Designing a nanobody against the sulfur relay protein TusB

A histidine stood out at the site modelled on the target, the gammaproteobacterial sulfur relay protein TusB. Its ring, both aromatic and polar, sat on a strand in a surface that also included helices and loops.

Target sequence: MLHIISISSGHEVLFERIARGDVLLFIESAVLCLHKNSQAAQAILANNQQFEFHALQADLLARGLTADKIISGINIVDYQGFVTLTLTHKVIKTWS

Starting nanobody sequence: QVQLQESGGGLVQAGGSLRLSCAASGRTISPYDMGWYRQAPGKEREFVATIDYGGDTDYADSVKGRFTISRDNAKNTVYLQMNSLKPEDTAVYYCAAAYVTSDRSGLRDAAIWAYWGQGTQVTVSS

Modelled complex:
Amino acid sequence: MLHIISISSGHEVLFERIARGDVLLFIESAVLCLHKNSQAAQAILANNQQFEFHALQADLLARGLTADKIISGINIVDYQGFVTLTLTHKVIKTWS
Amino acid sequence: QVQLQESGGGLVQAGGSLRLSCAASGRTISPYDMGWYRQAPGKEREFVATIDYGGDTDYADSVKGRFTISRDNAKNTVYLQMNSLKPEDTAVYYCAAAYVTSDRSGLRDAAIWAYWGQGTQVTVSS
Repeated sequence: MLHIISISSGHEVLFERIARGDVLLFIESAVLCLHKNSQAAQAILANNQQFEFHALQADLLARGLTADKIISGINIVDYQGFVTLTLTHKVIKTWS
Repeated sequence: QVQLQESGGGLVQAGGSLRLSCAASGRTISPYDMGWYRQAPGKEREFVATIDYGGDTDYADSVKGRFTISRDNAKNTVYLQMNSLKPEDTAVYYCAAAYVTSDRSGLRDAAIWAYWGQGTQVTVSS
């Protein structure tokens, strides 16, 4: 299942409600949660073995987040990668 | 959640050949860009070769014409065929994976790769 994440908080509750092996794509301002120094990044790192994490490149660049400033284990995808994710997952949920 | 395991490294004489394999598990590699990097003692990790999810390849100038990257999505494996090996090719070779991107120049940047293997040692003797 693909989860599109635009919320900036509540990720721990979200992680308890979704299935192991689910794919998460962070978009818009939610990509700020992936910054190495953010409090939210700790919850994401604690769950990196359960889920596959992606972030939209355009949203990272718009906020000055180069790949070296975000936590490890995040797939950085452009719009082609976003389209591929939506085409390869039949069930998509947006969290806004 | 892609786990990568390199194999096929070893000791080889200059001018010889080796084939490295990178076996992936956890997910299929078909929607992933794949790459090989290497790191010699006391040096920074350097780009060697990439193969995107569509099969398009790119090579560092130092290996172009000698090394060939390939992928077998049915076996969930990426290969690096290394021919005409030189002592300068001595390094730990790492396999890397990232979910698809259209920016091929970004694939040379080591920071964009989400998943890394443990590495396999290649030693080329004179």

Residues were numbered sequentially along each chain, not by an antibody scheme. All structures and effects came from computation, and none from experiment. Each round made substitutions in the best design so far, called the reference, and was judged against it. The first reference was the starting nanobody, which could not be placed reliably on TusB.

Round 1 changed binder Thr101 to Leu and Ser102 to Gly in CDR3, the third binding loop, where no contacts could yet be assigned. With these substitutions in the binder, predicted affinity fell. The placement remained uncertain and offered no explanation.

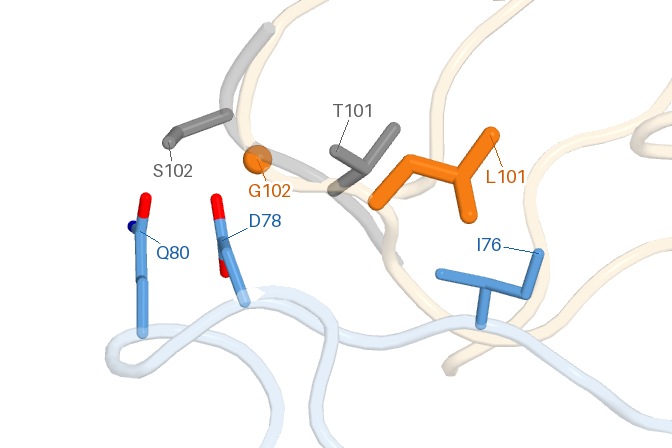
Thr101 to Leu and Ser102 to Gly, with old side chains gray, new ones orange and target Ile76, Asp78 and Gln80 blue. Only one of the repeated predictions is pictured each time, with dashes for its possible hydrogen bonds; the text goes by what most predictions agree on, which may be fewer bonds.

Round 2 changed binder Tyr32 to Asn in CDR1 and Ser102 to Gly, both without known partners. Predicted affinity after these substitutions was reduced. Again there was no dependable structure to interpret.

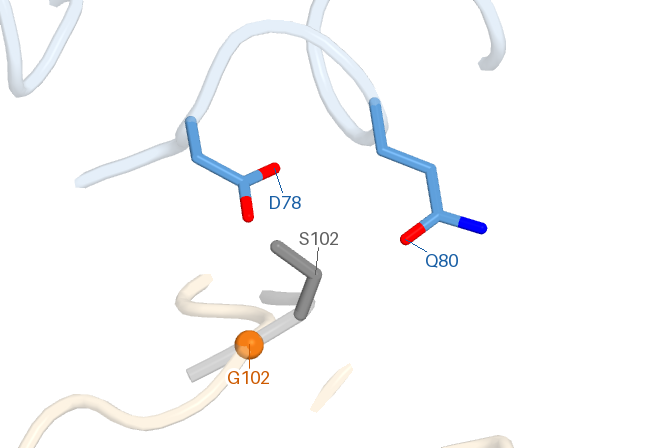
Ser102 to Gly, with target Asp78 and Gln80.

Round 3 changed binder Ala98 to Ile and Tyr99 to Trp, CDR3 neighbours with no established contacts. The computed affinity showed a large improvement, and this design became the reference. In a now well-defined complex, Trp99 lay against target His54, Asn75 and Val77 on the strands and Gly81, Thr84 and Leu85 on a helix. Its backbone hydrogen-bonded to Asn75 and its side chain to the backbone of Gly81. Binder Ile98 only grazed the target. The broad indole ring plausibly anchored the loop, although this round could not separate the two substitutions.

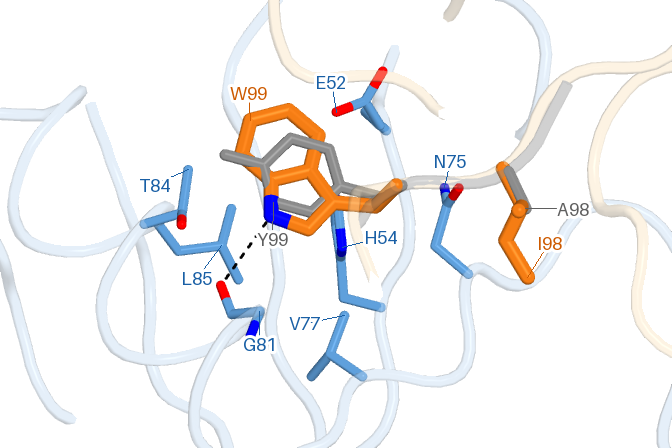
Ala98 to Ile and Tyr99 to Trp, with target His54, Asn75, Val77, Gly81, Thr84 and Leu85.

Round 4 changed binder Arg27 to Ser in CDR1 and Val100 to Tyr in CDR3. Arg27 had formed a salt bridge with target Glu52 and a hydrogen bond to the backbone of target Gly21, while Val100 had rested on target Thr84. According to the prediction, the pair made the binder far worse at holding the target. No reliable placement survived, and either substitution could have been responsible.

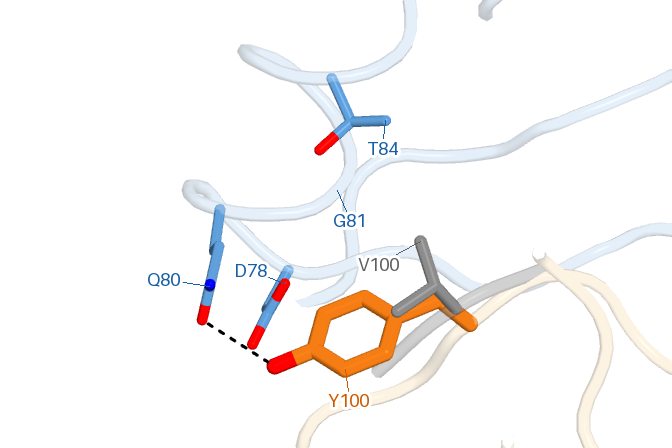
Val100 to Tyr, with target Asp78, Gln80, Gly81 and Thr84.

Round 5 changed only binder Val100 to Tyr, beside target Thr84. With tyrosine there, predicted affinity fell steeply. The ring still met Thr84, but hydrogen bonds vanished between binder Tyr53 and target Gln80, binder Trp99 and target Gly81, and binder Tyr115 and target Glu52. The bulkier residue probably shifted the binder out of register.

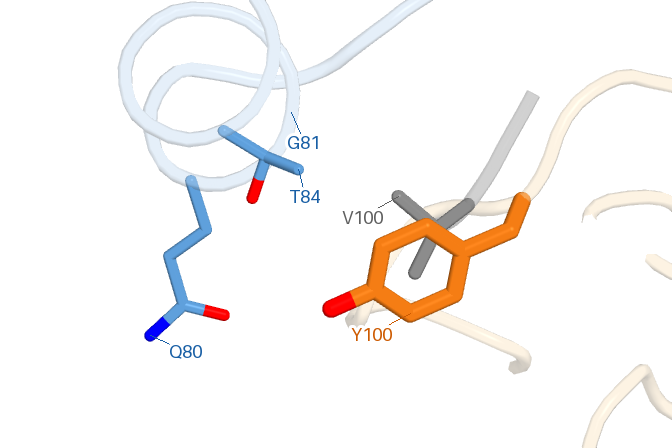
Val100 to Tyr, with target Gln80, Gly81 and Thr84.

Round 6 changed binder Arg27 to Ser and, in CDR3, Ile112 to Asp. The arginine had engaged target Gly21 and Glu52, and the isoleucine had brushed target Ala67 and Ile74. Modelled affinity afterwards was greatly reduced. The complex became uncertain, leaving each substitution's share unresolved.

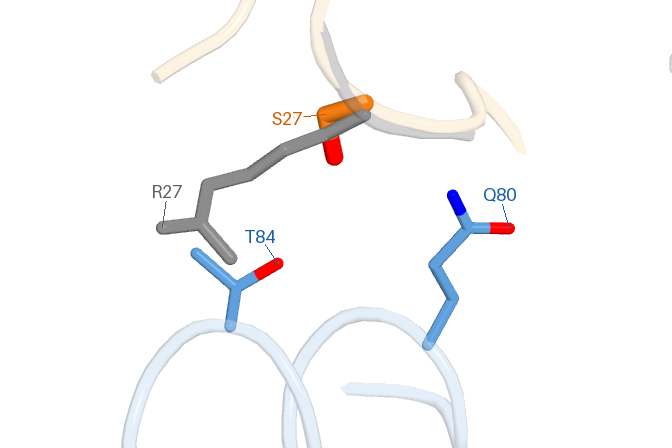
Arg27 to Ser, with the old binder laid onto the new pose and target Gln80 and Thr84 drawn.

Round 7 changed binder Ile98 to His, replacing a residue in light contact with target Asn75 and Ile76. The computed affinity marked a large decline from the reference. Yet histidine pressed against both residues and hydrogen-bonded to the Ile76 backbone, while binder Tyr115 gained contact with target Glu52. These added contacts did not explain the loss.

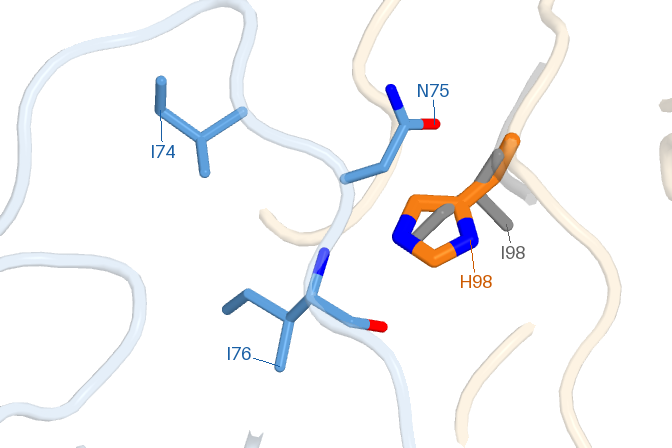
Ile98 to His, with target Ile74, Asn75 and Ile76.

Round 8 changed binder Ile112 to Asp alone, near target Ala67 and Ile74. According to the prediction, this made the binder much worse at holding the target. The model no longer settled on a placement. A charge may have been costly beside these nonpolar residues, or isoleucine may have supported the shape of CDR3.

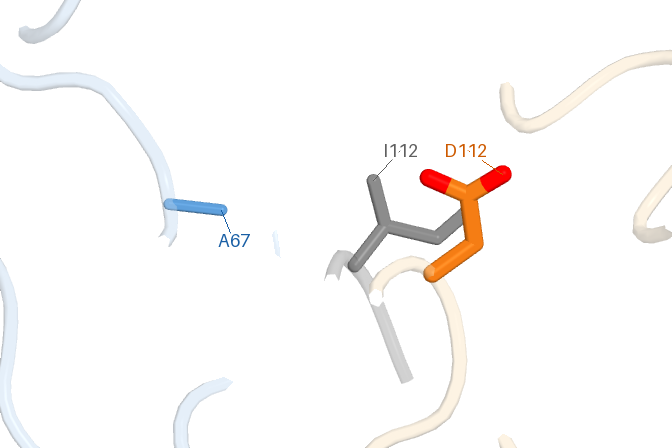
Ile112 to Asp, with target Ala67.

Round 9 changed binder Ile98 to Gly and Thr101 to Leu. Ile98 had skimmed target Asn75 and Ile76, and Thr101 had hydrogen-bonded to target Asp78. With both in place, predicted affinity dropped sharply. The binding geometry became unclear. Glycine might have loosened the loop, but its effect was not isolated.

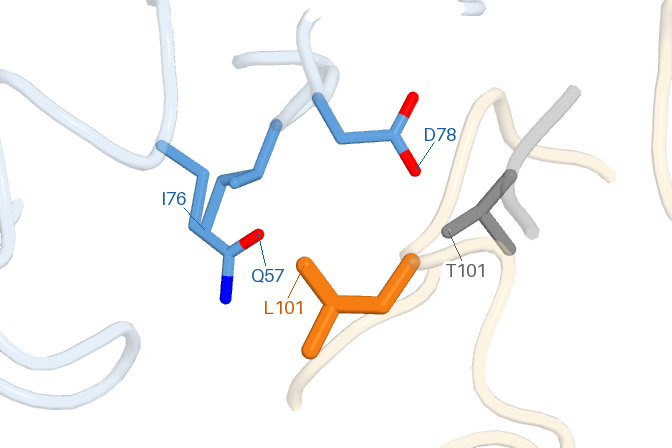
Thr101 to Leu, with target Gln57, Ile76 and Asp78.

Round 10 changed binder Pro31 to Val in CDR1 and Ser102 to Tyr. Pro31 had just reached target Thr84. Ser102 had leaned on target Gln80 and hydrogen-bonded to target Asp78 through both backbone and side chain. Expected affinity after the pair was much reduced. No trustworthy complex emerged, perhaps because tyrosine crowded the approach to Asp78, though valine could also have contributed.

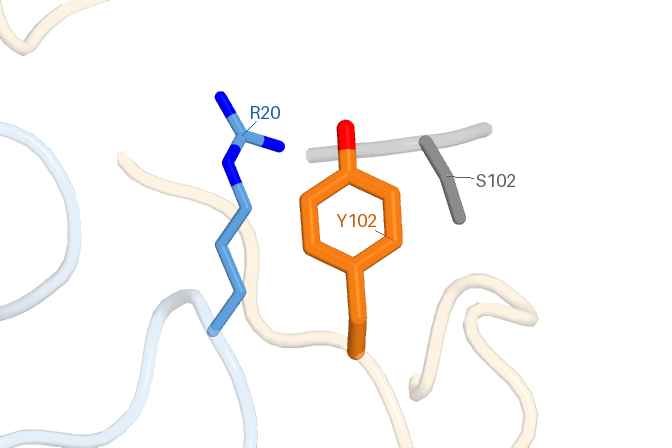
Ser102 to Tyr, with the old binder laid onto the new pose and target Arg20 drawn.

Round 11 changed binder Trp99 to Phe, where the indole had spanned the target's strands and helix. The computed affinity showed a large decline from the reference, and the binder lost its defined position. Phenylalanine remained aromatic but was smaller and lacked the ring NH that had bonded to target Gly81. Both differences probably mattered.

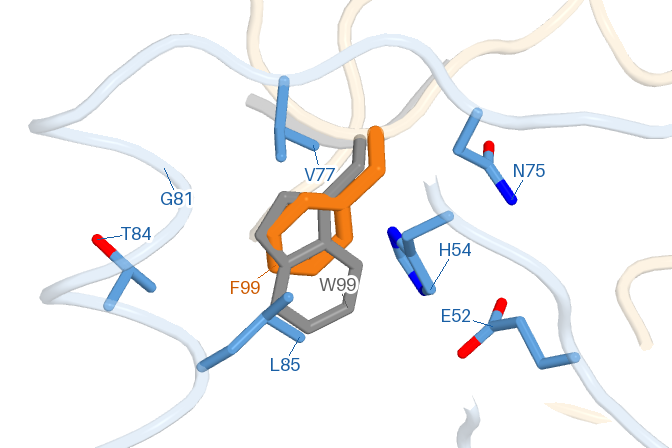
Trp99 to Phe, with target His54, Asn75, Val77, Gly81, Thr84 and Leu85.

Round 12 changed binder Pro31 to Asn, at the edge of target Thr84, and Ser102 to Gly, against target Asp78 and Gln80. According to the prediction, the pair made the binder better at holding the target, and both entered the reference. Asn31 sat more fully against Thr84, while Gly102 kept only the backbone hydrogen bond to Asp78. The serine hydroxyl thus appeared dispensable here, although the gain could not be assigned to either substitution.

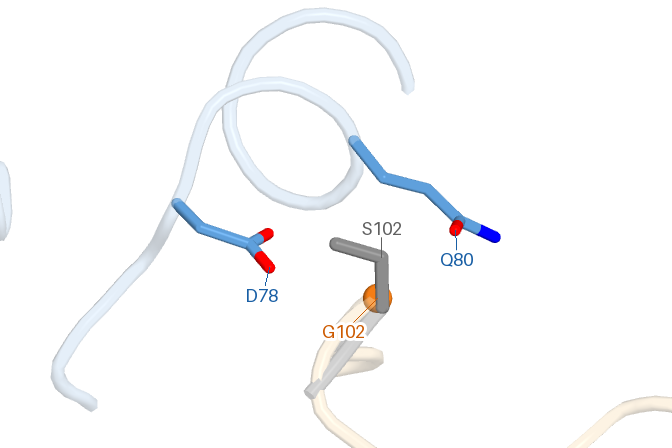
Ser102 to Gly, with target Asp78 and Gln80.

Round 13 changed binder Tyr32 to Arg. The tyrosine had lain against target Glu52 and hydrogen-bonded to it. With arginine in the binder, predicted affinity held about level, and the reference kept tyrosine. Arg32 formed a salt bridge with Glu52, and binder Ile98 settled against target Asn75. One polar interaction had apparently replaced another of similar worth.

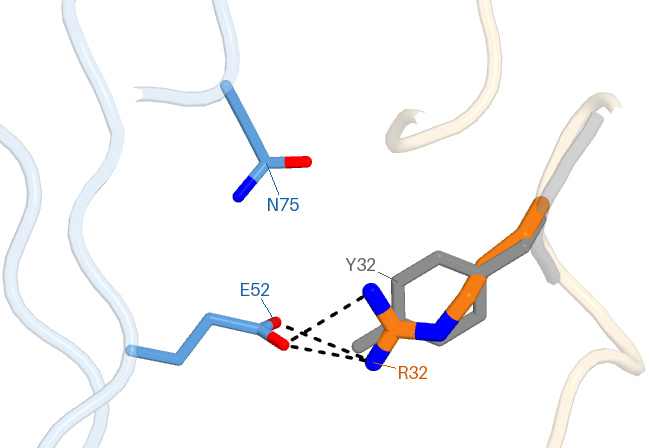
Tyr32 to Arg, with target Glu52 and Asn75.

Round 14 changed binder Tyr32 to Arg and, in CDR3, Tyr115 to His. Both tyrosines had touched and hydrogen-bonded to target Glu52, and Tyr115 had done likewise with target Asn75. Predicted affinity afterwards was greatly reduced. Arg32 made its salt bridge, but His115 scarcely reached target Gly73 and Asn75. Binder Arg27 lost its salt bridge, Val100 its contact with target Gln80, and Thr101 its bond to target Asp78. Since Arg32 alone had been neutral, the likely cause was histidine, too short to replace tyrosine.

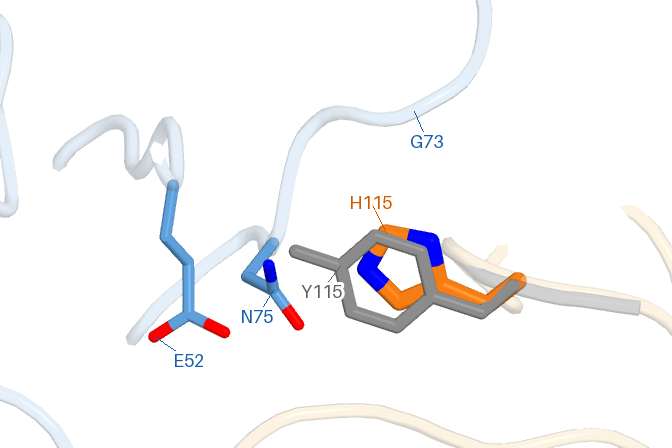
Tyr115 to His, with target Glu52, Gly73 and Asn75.

Round 15 changed binder Tyr32 to Phe, beside target Glu52, and Trp99 to Tyr, on the patch around target His54. The computed affinity registered a large decline from the reference. The placement was unreliable. Removing the hydroxyl at 32, the indole at 99, or both could have accounted for it.

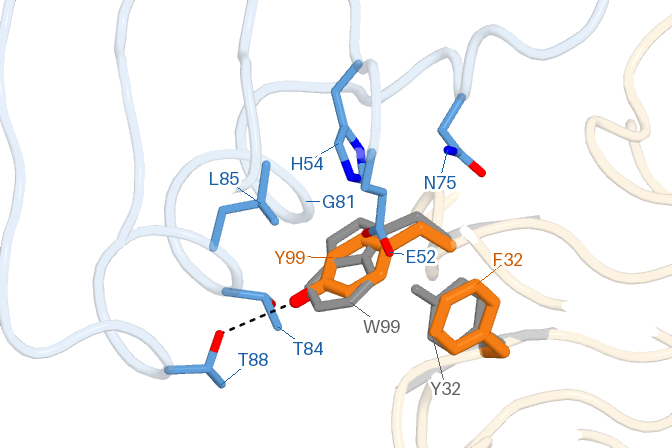
Tyr32 to Phe and Trp99 to Tyr, with target Glu52, His54, Asn75, Gly81, Thr84 and Leu85.

Round 16 changed binder Trp99 to Tyr alone, on that same patch. According to the prediction, this left the binder far less able to hold the target. No clear complex formed in the model. Tyrosine could donate a hydrogen bond, but presumably matched neither the indole's shape nor its donor position. This reversal suggested that the gain in round 3 had required tryptophan.

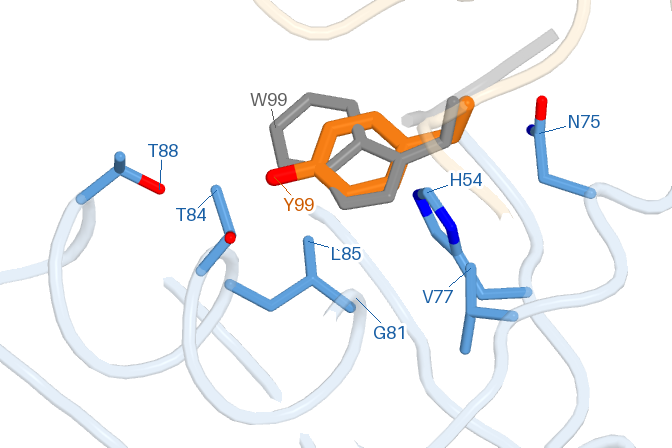
Trp99 to Tyr, with target His54, Asn75, Val77, Gly81, Thr84 and Leu85.

Round 17 changed binder Trp99 to Phe and Val100 to Tyr. The tryptophan had covered the His54 patch, and the valine had touched target Gln80 and Thr84. With both substitutions, predicted affinity fell markedly. Phe99 met the same residues as tryptophan but lacked the Gly81 hydrogen bond. Tyr100 bonded to Gln80 while binder Tyr53 ceased to, and binder Asn31 and Tyr32 lost their packing. New contacts from binder Ala111 and Ala114 to target Asp68 and Gly73 evidently did not compensate.

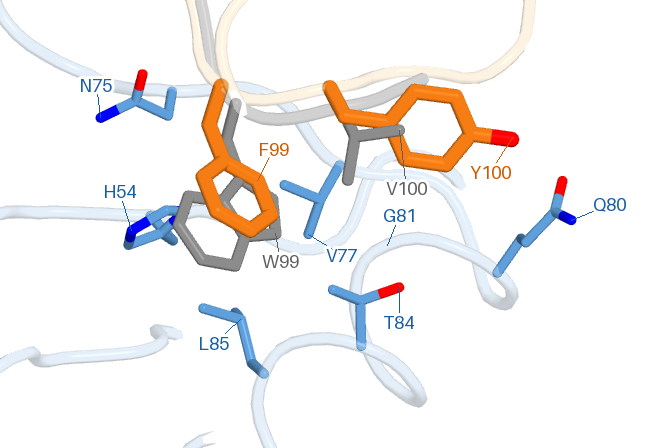
Trp99 to Phe and Val100 to Tyr, with target His54, Asn75, Gln80, Gly81 and Thr84.

Round 18 changed binder Trp99 to Ser, again between the target's strands and helix. Modelled affinity after this substitution was greatly reduced. The binder could not be placed with confidence, probably because serine left most of the patch uncovered.

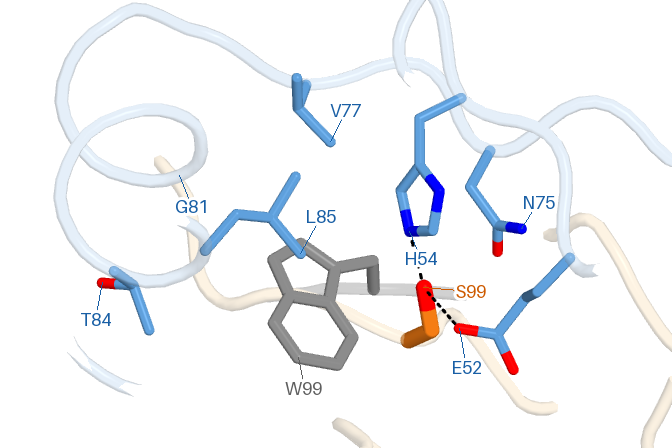
Trp99 to Ser, with target His54, Asn75, Val77, Gly81, Thr84 and Leu85.

Round 19 changed binder Thr101 to Leu, replacing a hydrogen-bond partner of target Asp78. The computed affinity showed an improvement over the reference, and leucine was kept. It lightly touched target Ile76, Val77, Asp78 and Gln80, while binder Ile98 closed on target Asn75 and binder Val100 left Gln80. A small resettling of the loop may have outweighed the lost bond. Leucine had also appeared in the declines of rounds 1 and 9, so its benefit seemed to depend on, or be masked by, the surrounding sequence.

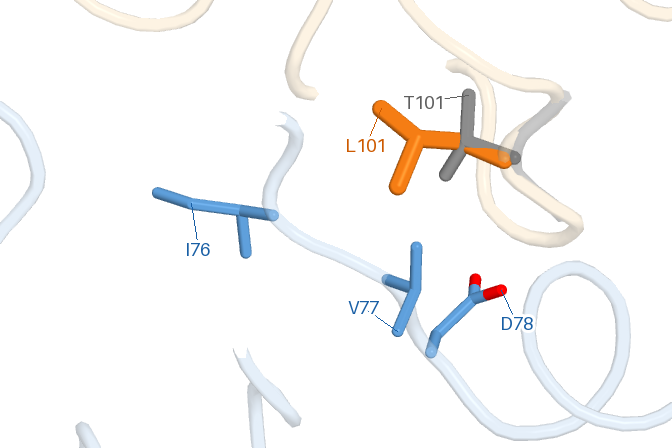
Thr101 to Leu, with target Ile76, Val77 and Asp78.

The best design overall carried Pro31 to Asn, Ala98 to Ile, Tyr99 to Trp, Thr101 to Leu and Ser102 to Gly. Its interface was modelled with confidence, and its predicted affinity far exceeded that of the start.

Final sequence: QVQLQESGGGLVQAGGSLRLSCAASGRTISNYDMGWYRQAPGKEREFVATIDYGGDTDYADSVKGRFTISRDNAKNTVYLQMNSLKPEDTAVYYCAAIWVLGDRSGLRDAAIWAYWGQGTQVTVSS

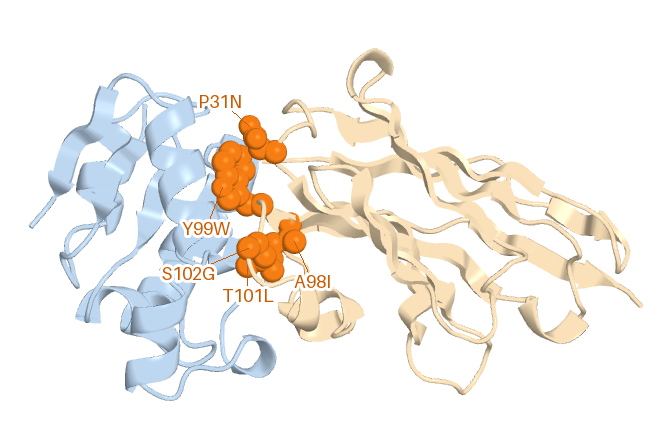
The whole final complex, with the target pale blue, the binder pale orange and side chains that differ from the start as orange spheres.

Above all, the predictions favored tryptophan at binder position 99, covering target His54, Asn75, Val77, Thr84 and Leu85 and bonding to the Gly81 backbone. Around target Glu52 they favored a positive charge and hydrogen-bond donors: binder Arg27, tyrosine or arginine at 32, and Tyr115, which also reached target Asn75. Target Asp78 was held by the binder's backbone at Gly102 and Asp103, target Gln80 by Tyr53 of CDR2, and target Thr84 by the compact binder residues Asn31 and Val100. Aliphatic side chains suited positions 98, 101 and 112, even where contact was light.

The predictions disfavored smaller residues at 99, tyrosine at 100, histidine at 98 or 115, and aspartate at 112. Serine at 27, valine at 31, asparagine or phenylalanine at 32, glycine at 98 and tyrosine at 102 also appeared in poorer designs, but were tried only in pairs, so the case against each was weaker.